# A nanobody interface with a BrnT family toxin

A lone glutamate, set in a loop among lysines and arginines, marked the binding site on the target, a BrnT family toxin from the Terrabacteria group.

Target sequence: MVYTDIQQWRCLVYIESLEIDDHILDKIETKHGITFEEVEEACLSDRRHIRRSREGLYKLFSQTAAGRYVLVVLVYLGSGNWKVVTAREMTDMERRLYSKATGGE

Starting nanobody: QVQLVESGGGLVQAGDSLRLSCAASGRDFDIIVLGWFRQAPGKERERVASIYIGGAPPDYADSVKGRFTISRDNAKRTLYLQMNTLKPEDTAVYYCAALDDYDTGYWGQGTQVTVSS

Backbone model:
Amino acid sequence: MVYTDIQQWRCLVYIESLEIDDHILDKIETKHGITFEEVEEACLSDRRHIRRSREGLYKLFSQTAAGRYVLVVLVYLGSGNWKVVTAREMTDMERRLYSKATGGE
Amino acid sequence: QVQLVESGGGLVQAGDSLRLSCAASGRDFDIIVLGWFRQAPGKERERVASIYIGGAPPDYADSVKGRFTISRDNAKRTLYLQMNTLKPEDTAVYYCAALDDYDTGYWGQGTQVTVSS
């Protein structure tokens, strides 16, 4: 069986670059206090967990270097290039799902 | 929430063009995707086109690629669907939709498009 749904391939996603428009960067910093450095840390972390979502979106659940639990929402642009749509802290439910997916107890 | 109101539907002939509009009002801080869906009688609602907050390229259903164009006027908080080279198969109720980053969907009431042969 050939499967192409990225939600089941937690270690197969390659990120060559992250693109973010200035207005999105300003929004996530103003609204959520998340910097682009934190988005980069989360996306490149060994503890990241990526799921495909509705409308061709991808949800990347991860932690920053300081241990913040963050969700980064991405669109794939091809060739390992991704566009950041938004980022925020995880909800309590998302933290529980993330811990389960990453083998936490 | 966000409220969505569609306009611009109508009866046209095959080969004609039509432009749909969707006015957004209310709180849209968390909206990350806007789109158009359609539902023909007896069929499931299907996605037509999506546009992303953040500037990624729009995404289109195969059946409308090259004929339909989604766009947004941020200043007017209005989403558009330009429909060119209409076919009878495009006959449907067209819905404006929004998705926030908590997976909540918002829908307009729909506008009828009828394409006669």

All structures and outcomes below were predicted computationally, and none was checked by experiment. Numbering is sequential along each chain and follows no antibody scheme. Replacements were always in the nanobody, and each trial was compared with its parent, the best design so far.

## The hydrophobic strands and their basic rim

The first trial put phenylalanine in place of Tyr52 and valine in place of Ala56. Tyr52 had hydrogen-bonded to the target's Glu55 backbone and touched its Leu57 and Val75, while Ala56 met its Val75 and Lys83. Predicted affinity decreased sharply. Both new residues kept the packing, but phenylalanine, lacking a hydroxyl, lost the hydrogen bond, a plausible contributor.

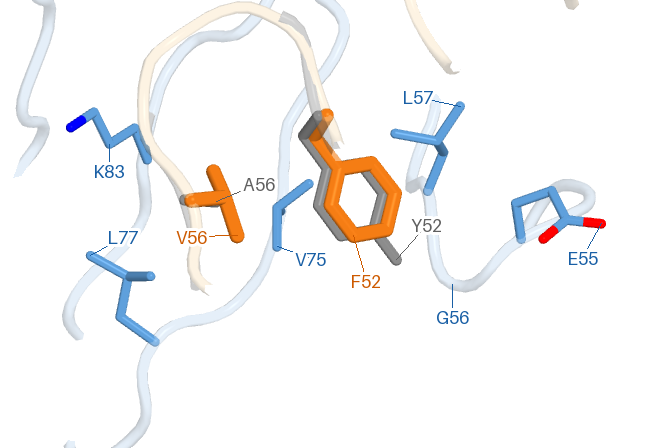
Phenylalanine in place of Tyr52 and valine in place of Ala56 (old side chains gray, new orange), with target Glu55, Leu57, Val75 and Lys83 in blue. Here and below, any dashes link polar atoms that lie close in one sampled model; some don't hold up in repeat predictions, and the text doesn't count them.

Next came tyrosine in place of Ile32, which had rested on target Leu57, Val85 and Thr86. This was expected to hurt greatly. Tyrosine touched the same residues, but nanobody Val33, Ser50 and Leu99 lost contacts while Asp101 gained others, suggesting that the ring displaced the interface.

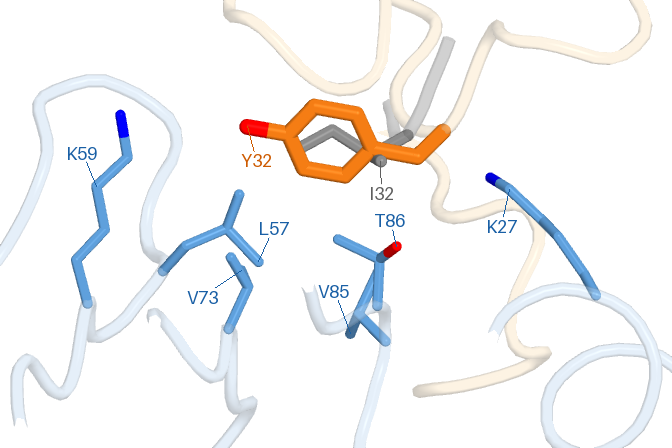
Tyrosine in place of Ile32, near target Leu57, Val85 and Thr86.

Glutamate in place of Phe29, whose backbone bonded to target Lys27, accompanied aspartate in place of Gly105, which had no lasting contact. Predicted binding was improved, and this design became the parent. Glu29 kept the backbone bond and formed a salt bridge with target Lys31, as Asp105 did with target Arg54. Either charge pair could explain the gain.

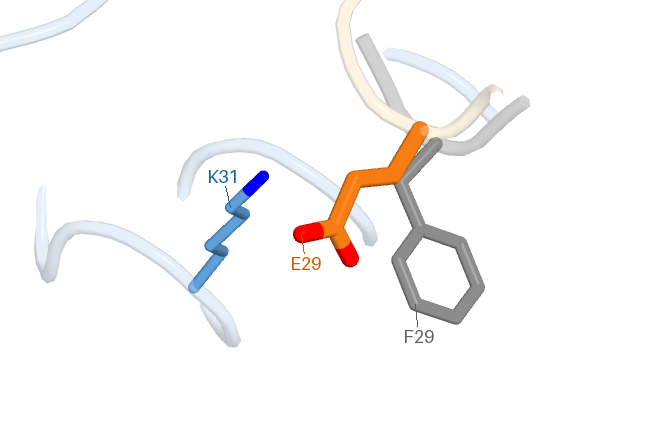
Glutamate in place of Phe29, beside target Lys31.

The following trial combined phenylalanine in place of Ile32, on the hydrophobic strands, with asparagine in place of Asp105, the partner of target Arg54. By the model, this variant was far less likely to bind. It could not be placed reliably, so crowding and lost charge remained conjectures.

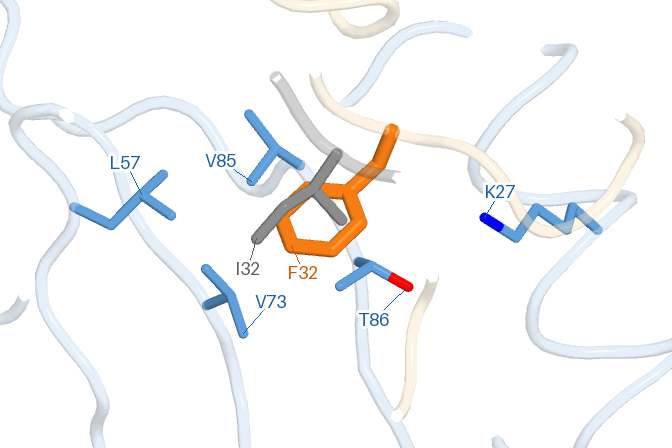
Phenylalanine in place of Ile32, with target Leu57, Val85 and Thr86.

Lysine in place of Gly54, which grazed target Asp21, Ile24, Lys83 and Val85, was paired with glutamate in place of the salt-bridging Asp105. Predicted binding was greatly reduced. No dependable arrangement emerged; lysine may have been too large, or glutamate too long for the bridge.

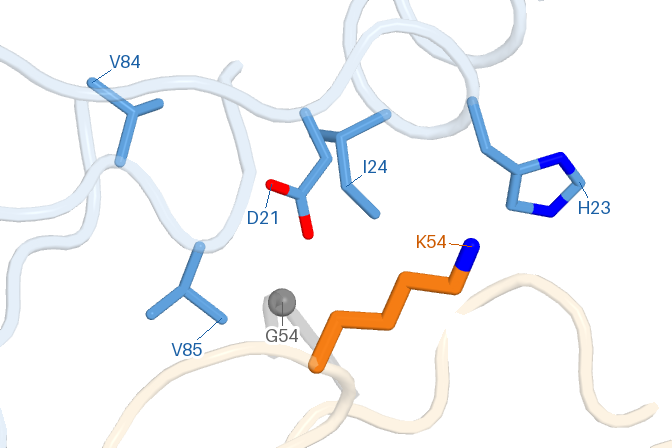
Lysine in place of Gly54, near target Asp21, Ile24 and Val85.

## The Glu55 loop and neighboring strands

Histidine was tried in place of Ser50, which in this parent only brushed target Glu55. Predicted affinity increased, and the replacement was carried forward. His50 lay against Glu55 and hydrogen-bonded to its side chain and backbone. Its longer reach probably outweighed a lost backbone bond between nanobody Asp103 and target Arg54.

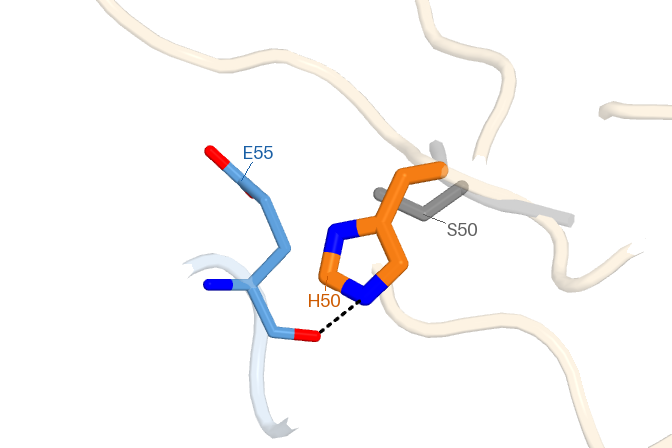
Histidine in place of Ser50, beside target Glu55.

Tyrosine in place of Gly55 came with alanine in place of Asp101. The glycine had skimmed target Asp21 and Lys83; the aspartate had touched target Thr86 and held Arg88 by a salt bridge and backbone bond. The pair was expected to reduce affinity substantially. Tyr55 reached Asp21, but Ala101 kept only the backbone bond, making the missing carboxylate a likely cost.

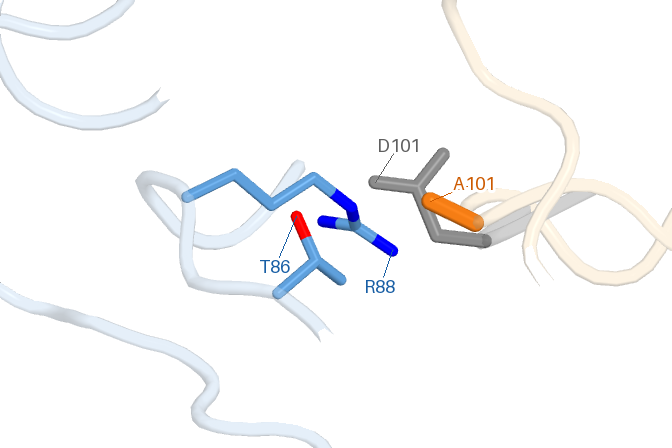
Alanine in place of Asp101, with target Thr86 and Arg88.

Another trial put leucine in place of Ala56, on target Val75, and threonine in place of Asp103, salt-bridged to target Lys59. Predicted affinity decreased steeply. Leucine added contact with target Lys83, while threonine touched Lys59 without complementing its charge. Nanobody Glu29 and His50 also lost polar contacts, suggesting a wider disturbance.

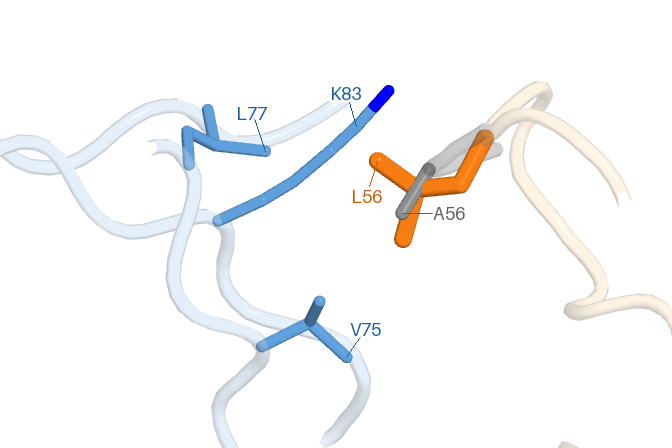
Leucine in place of Ala56, near target Val75, Leu77 and Lys83.

Valine in place of Ile32 shortened the side chain lying on target Leu57, Val85 and Thr86. Predicted binding was essentially unchanged, and the parent stayed. Valine lost Thr86 but kept the others, and CDR3 gained contacts, so a smaller branched residue seemed adequate.

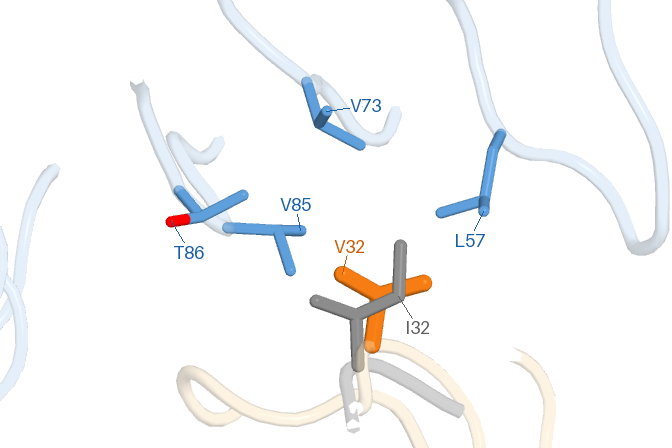
Valine in place of Ile32, with target Leu57, Val85 and Thr86.

## The helix edge and the Lys59 surface

Alanine in place of Gly54, loosely adjacent to target Ile24 and Val85, was combined with tyrosine in place of Asp103, the partner of target Lys59. Together they were expected to enhance affinity, and both entered the parent. Ala54 packed against Ile24 and Val85 and made a backbone bond to target Lys83. Tyr103 spread across target Ser53, Arg54, Leu57 and Lys59. The added packing apparently outweighed losses that included the salt bridge and His50's bond to the target's Glu55 side chain.

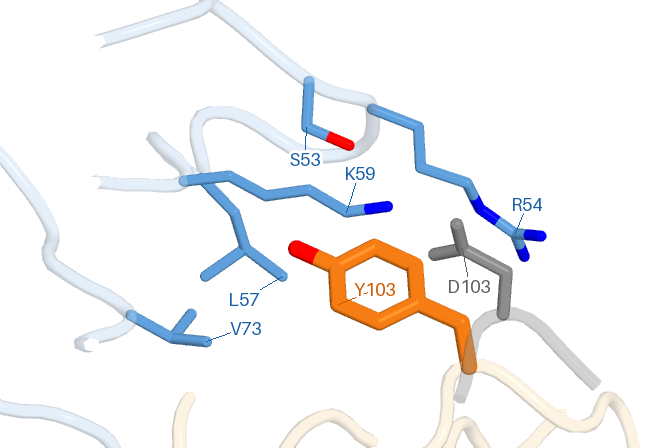
Tyrosine in place of Asp103, with target Ser53, Arg54, Leu57 and Lys59.

Histidine then went in place of Ala54, which sat against target Ile24 and Val85. The model rated this design less likely to bind. Histidine preserved alanine's contacts, which therefore did not explain the decline; a bulky, polar ring may have suited this nonpolar spot poorly.

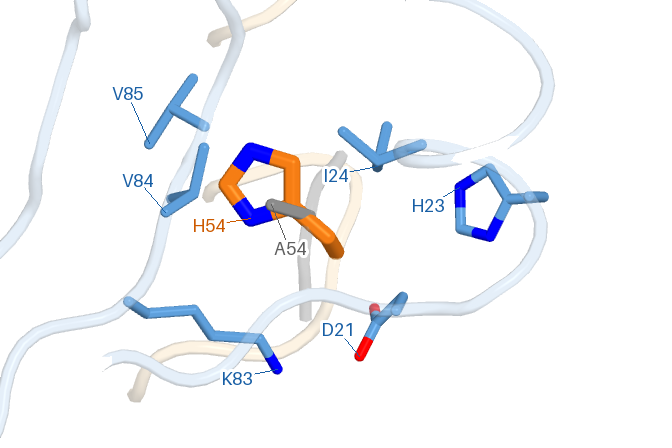
Histidine in place of Ala54, near target Ile24, Lys83 and Val85.

Glutamine in place of Tyr102 and asparagine in place of Tyr103 removed one ring lying on target Arg88 and Thr91 and another covering the Lys59 surface. Predicted binding was reduced. Both amides made only glancing contact, consistent with a loss of aromatic packing at either position or both.

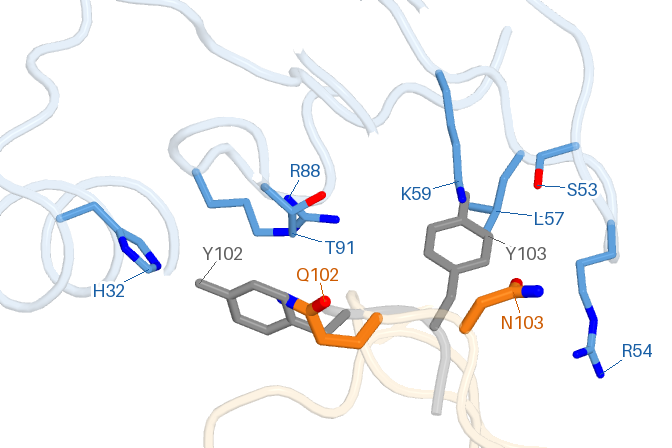
Glutamine in place of Tyr102 and asparagine in place of Tyr103, with target Arg54, Lys59, Arg88 and Thr91.

With glutamine in place of Ile53, which had scarcely reached target His23, predicted affinity stayed about level, and the parent was retained. Gln53 formed a backbone hydrogen bond to His23, perhaps offset by nanobody Ala54 losing contact with target Ile24.

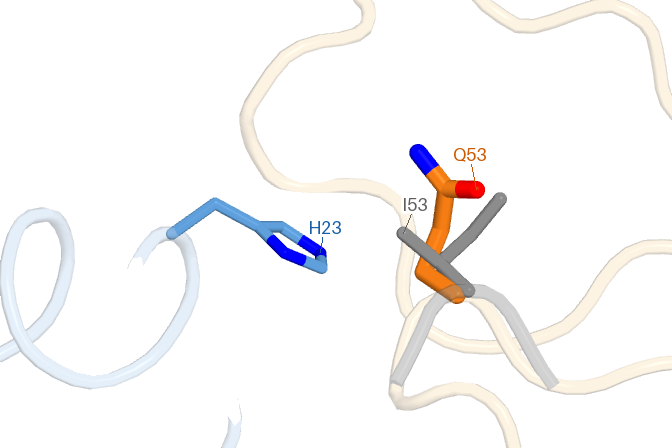
Glutamine in place of Ile53, beside target His23.

Glutamine was next put in place of Tyr103, which spanned target Ser53, Arg54, Leu57 and Lys59. The replacement was expected to hurt. Glutamine offered only a hydrogen bond to Ser53, and this isolated change suggested that the ring's broad packing was worth more.

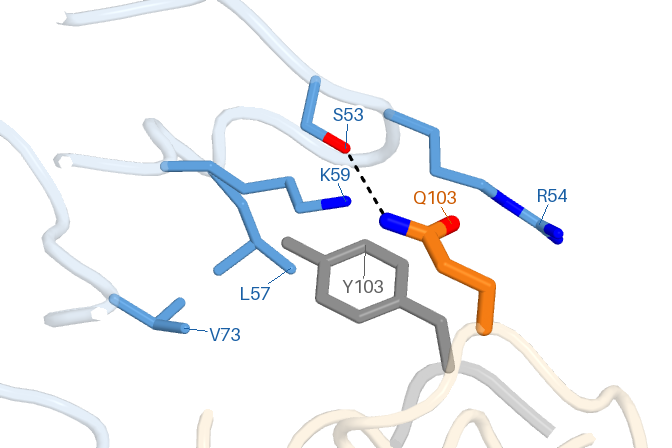
Glutamine in place of Tyr103, with target Ser53, Arg54, Leu57 and Lys59.

## Around target Arg88, Glu55 and Arg54

Phenylalanine in place of Ile32, then touching target Val85 and Thr86, was paired with lysine in place of Tyr102, on target Arg88 and Thr91. Predicted affinity decreased greatly. The model found no convincing placement; crowding by the ring and repulsion between lysine and Arg88 were both possible.

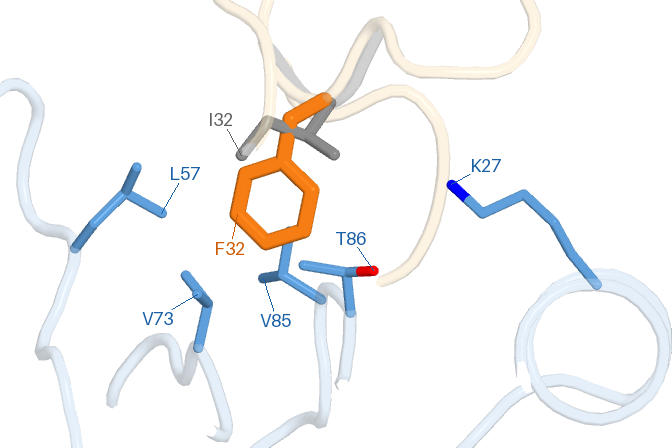
Phenylalanine in place of Ile32, overlaid on the parent's pose near target Leu57, Val85 and Thr86.

Serine was restored in place of His50, which still contacted target Glu55 and bonded to its backbone. Predicted binding was about the same, so histidine stayed. Serine bonded to the Glu55 side chain instead, suggesting that histidine's earlier advantage depended on its surroundings.

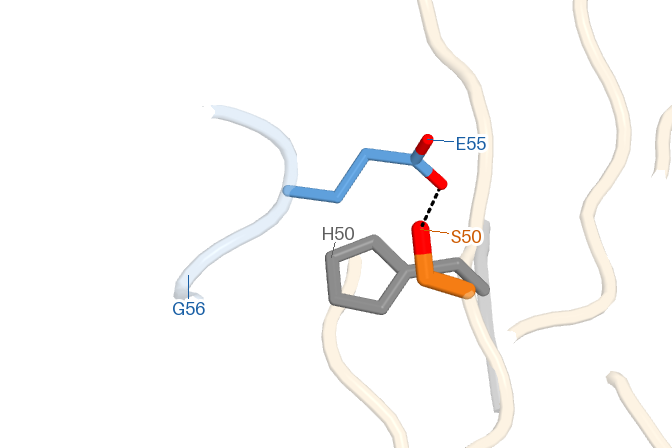
Serine in place of His50, with target Glu55 and Gly56.

Methionine in place of Leu34, which had no stable target contact, accompanied alanine in place of Asp105, salt-bridged to target Arg54. This was expected to reduce affinity severely. Methionine likewise made no lasting contact, alanine lost the bridge, and nanobody Tyr103 slipped off Arg54. The missing charge was the likelier cause, although an internal effect of methionine was not excluded.

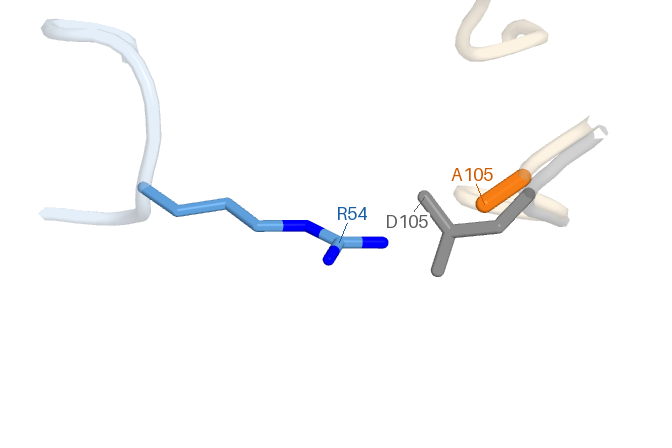
Alanine in place of Asp105, beside target Arg54.

## The whole interface

The best design carried Glu29, His50, Ala54, Tyr103 and Asp105. It had a confidently modelled interface and was, by the model, far more likely to bind than the starting nanobody.

Final sequence: QVQLVESGGGLVQAGDSLRLSCAASGRDEDIIVLGWFRQAPGKERERVAHIYIAGAPPDYADSVKGRFTISRDNAKRTLYLQMNTLKPEDTAVYYCAALDDYYTDYWGQGTQVTVSS

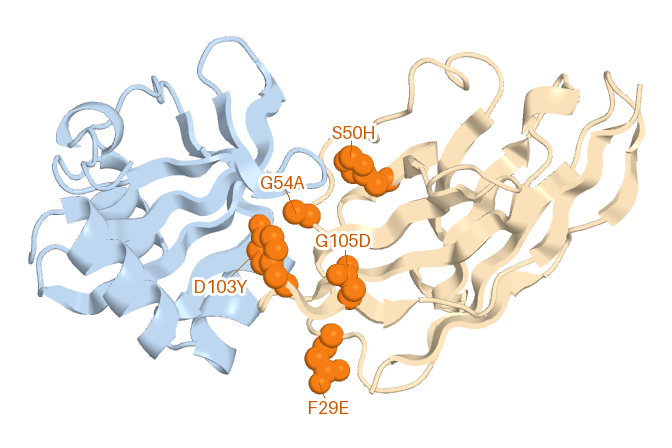
The final complex, with the target pale blue, the nanobody pale orange and side chains differing from the start as orange spheres.

The predictions favored compact nonpolar residues against the target's hydrophobic surface: isoleucine or valine at nanobody position 32, and alanine at 54. They favored tyrosine at 103, spread over the target's Lys59 surface. Paired replacements gave less direct support to Tyr52, bonded to the target's Glu55 backbone, and Tyr102, against its Arg88. At position 50, either histidine or serine served as a hydrogen-bond partner for target Glu55.

Around the basic rim, the predictions favored Asp105 facing target Arg54 and Asp101 near target His32 and Arg88, though neither was varied alone. An acidic CDR1 residue also appeared to suit target Lys31, whose partner in the final model was nanobody Asp30 rather than Glu29. The features to avoid, by these predictions, were aromatic rings at 32, bulky side chains at 54, amides in place of the CDR3 tyrosines and, more tentatively, replacement of Asp101 or Asp105.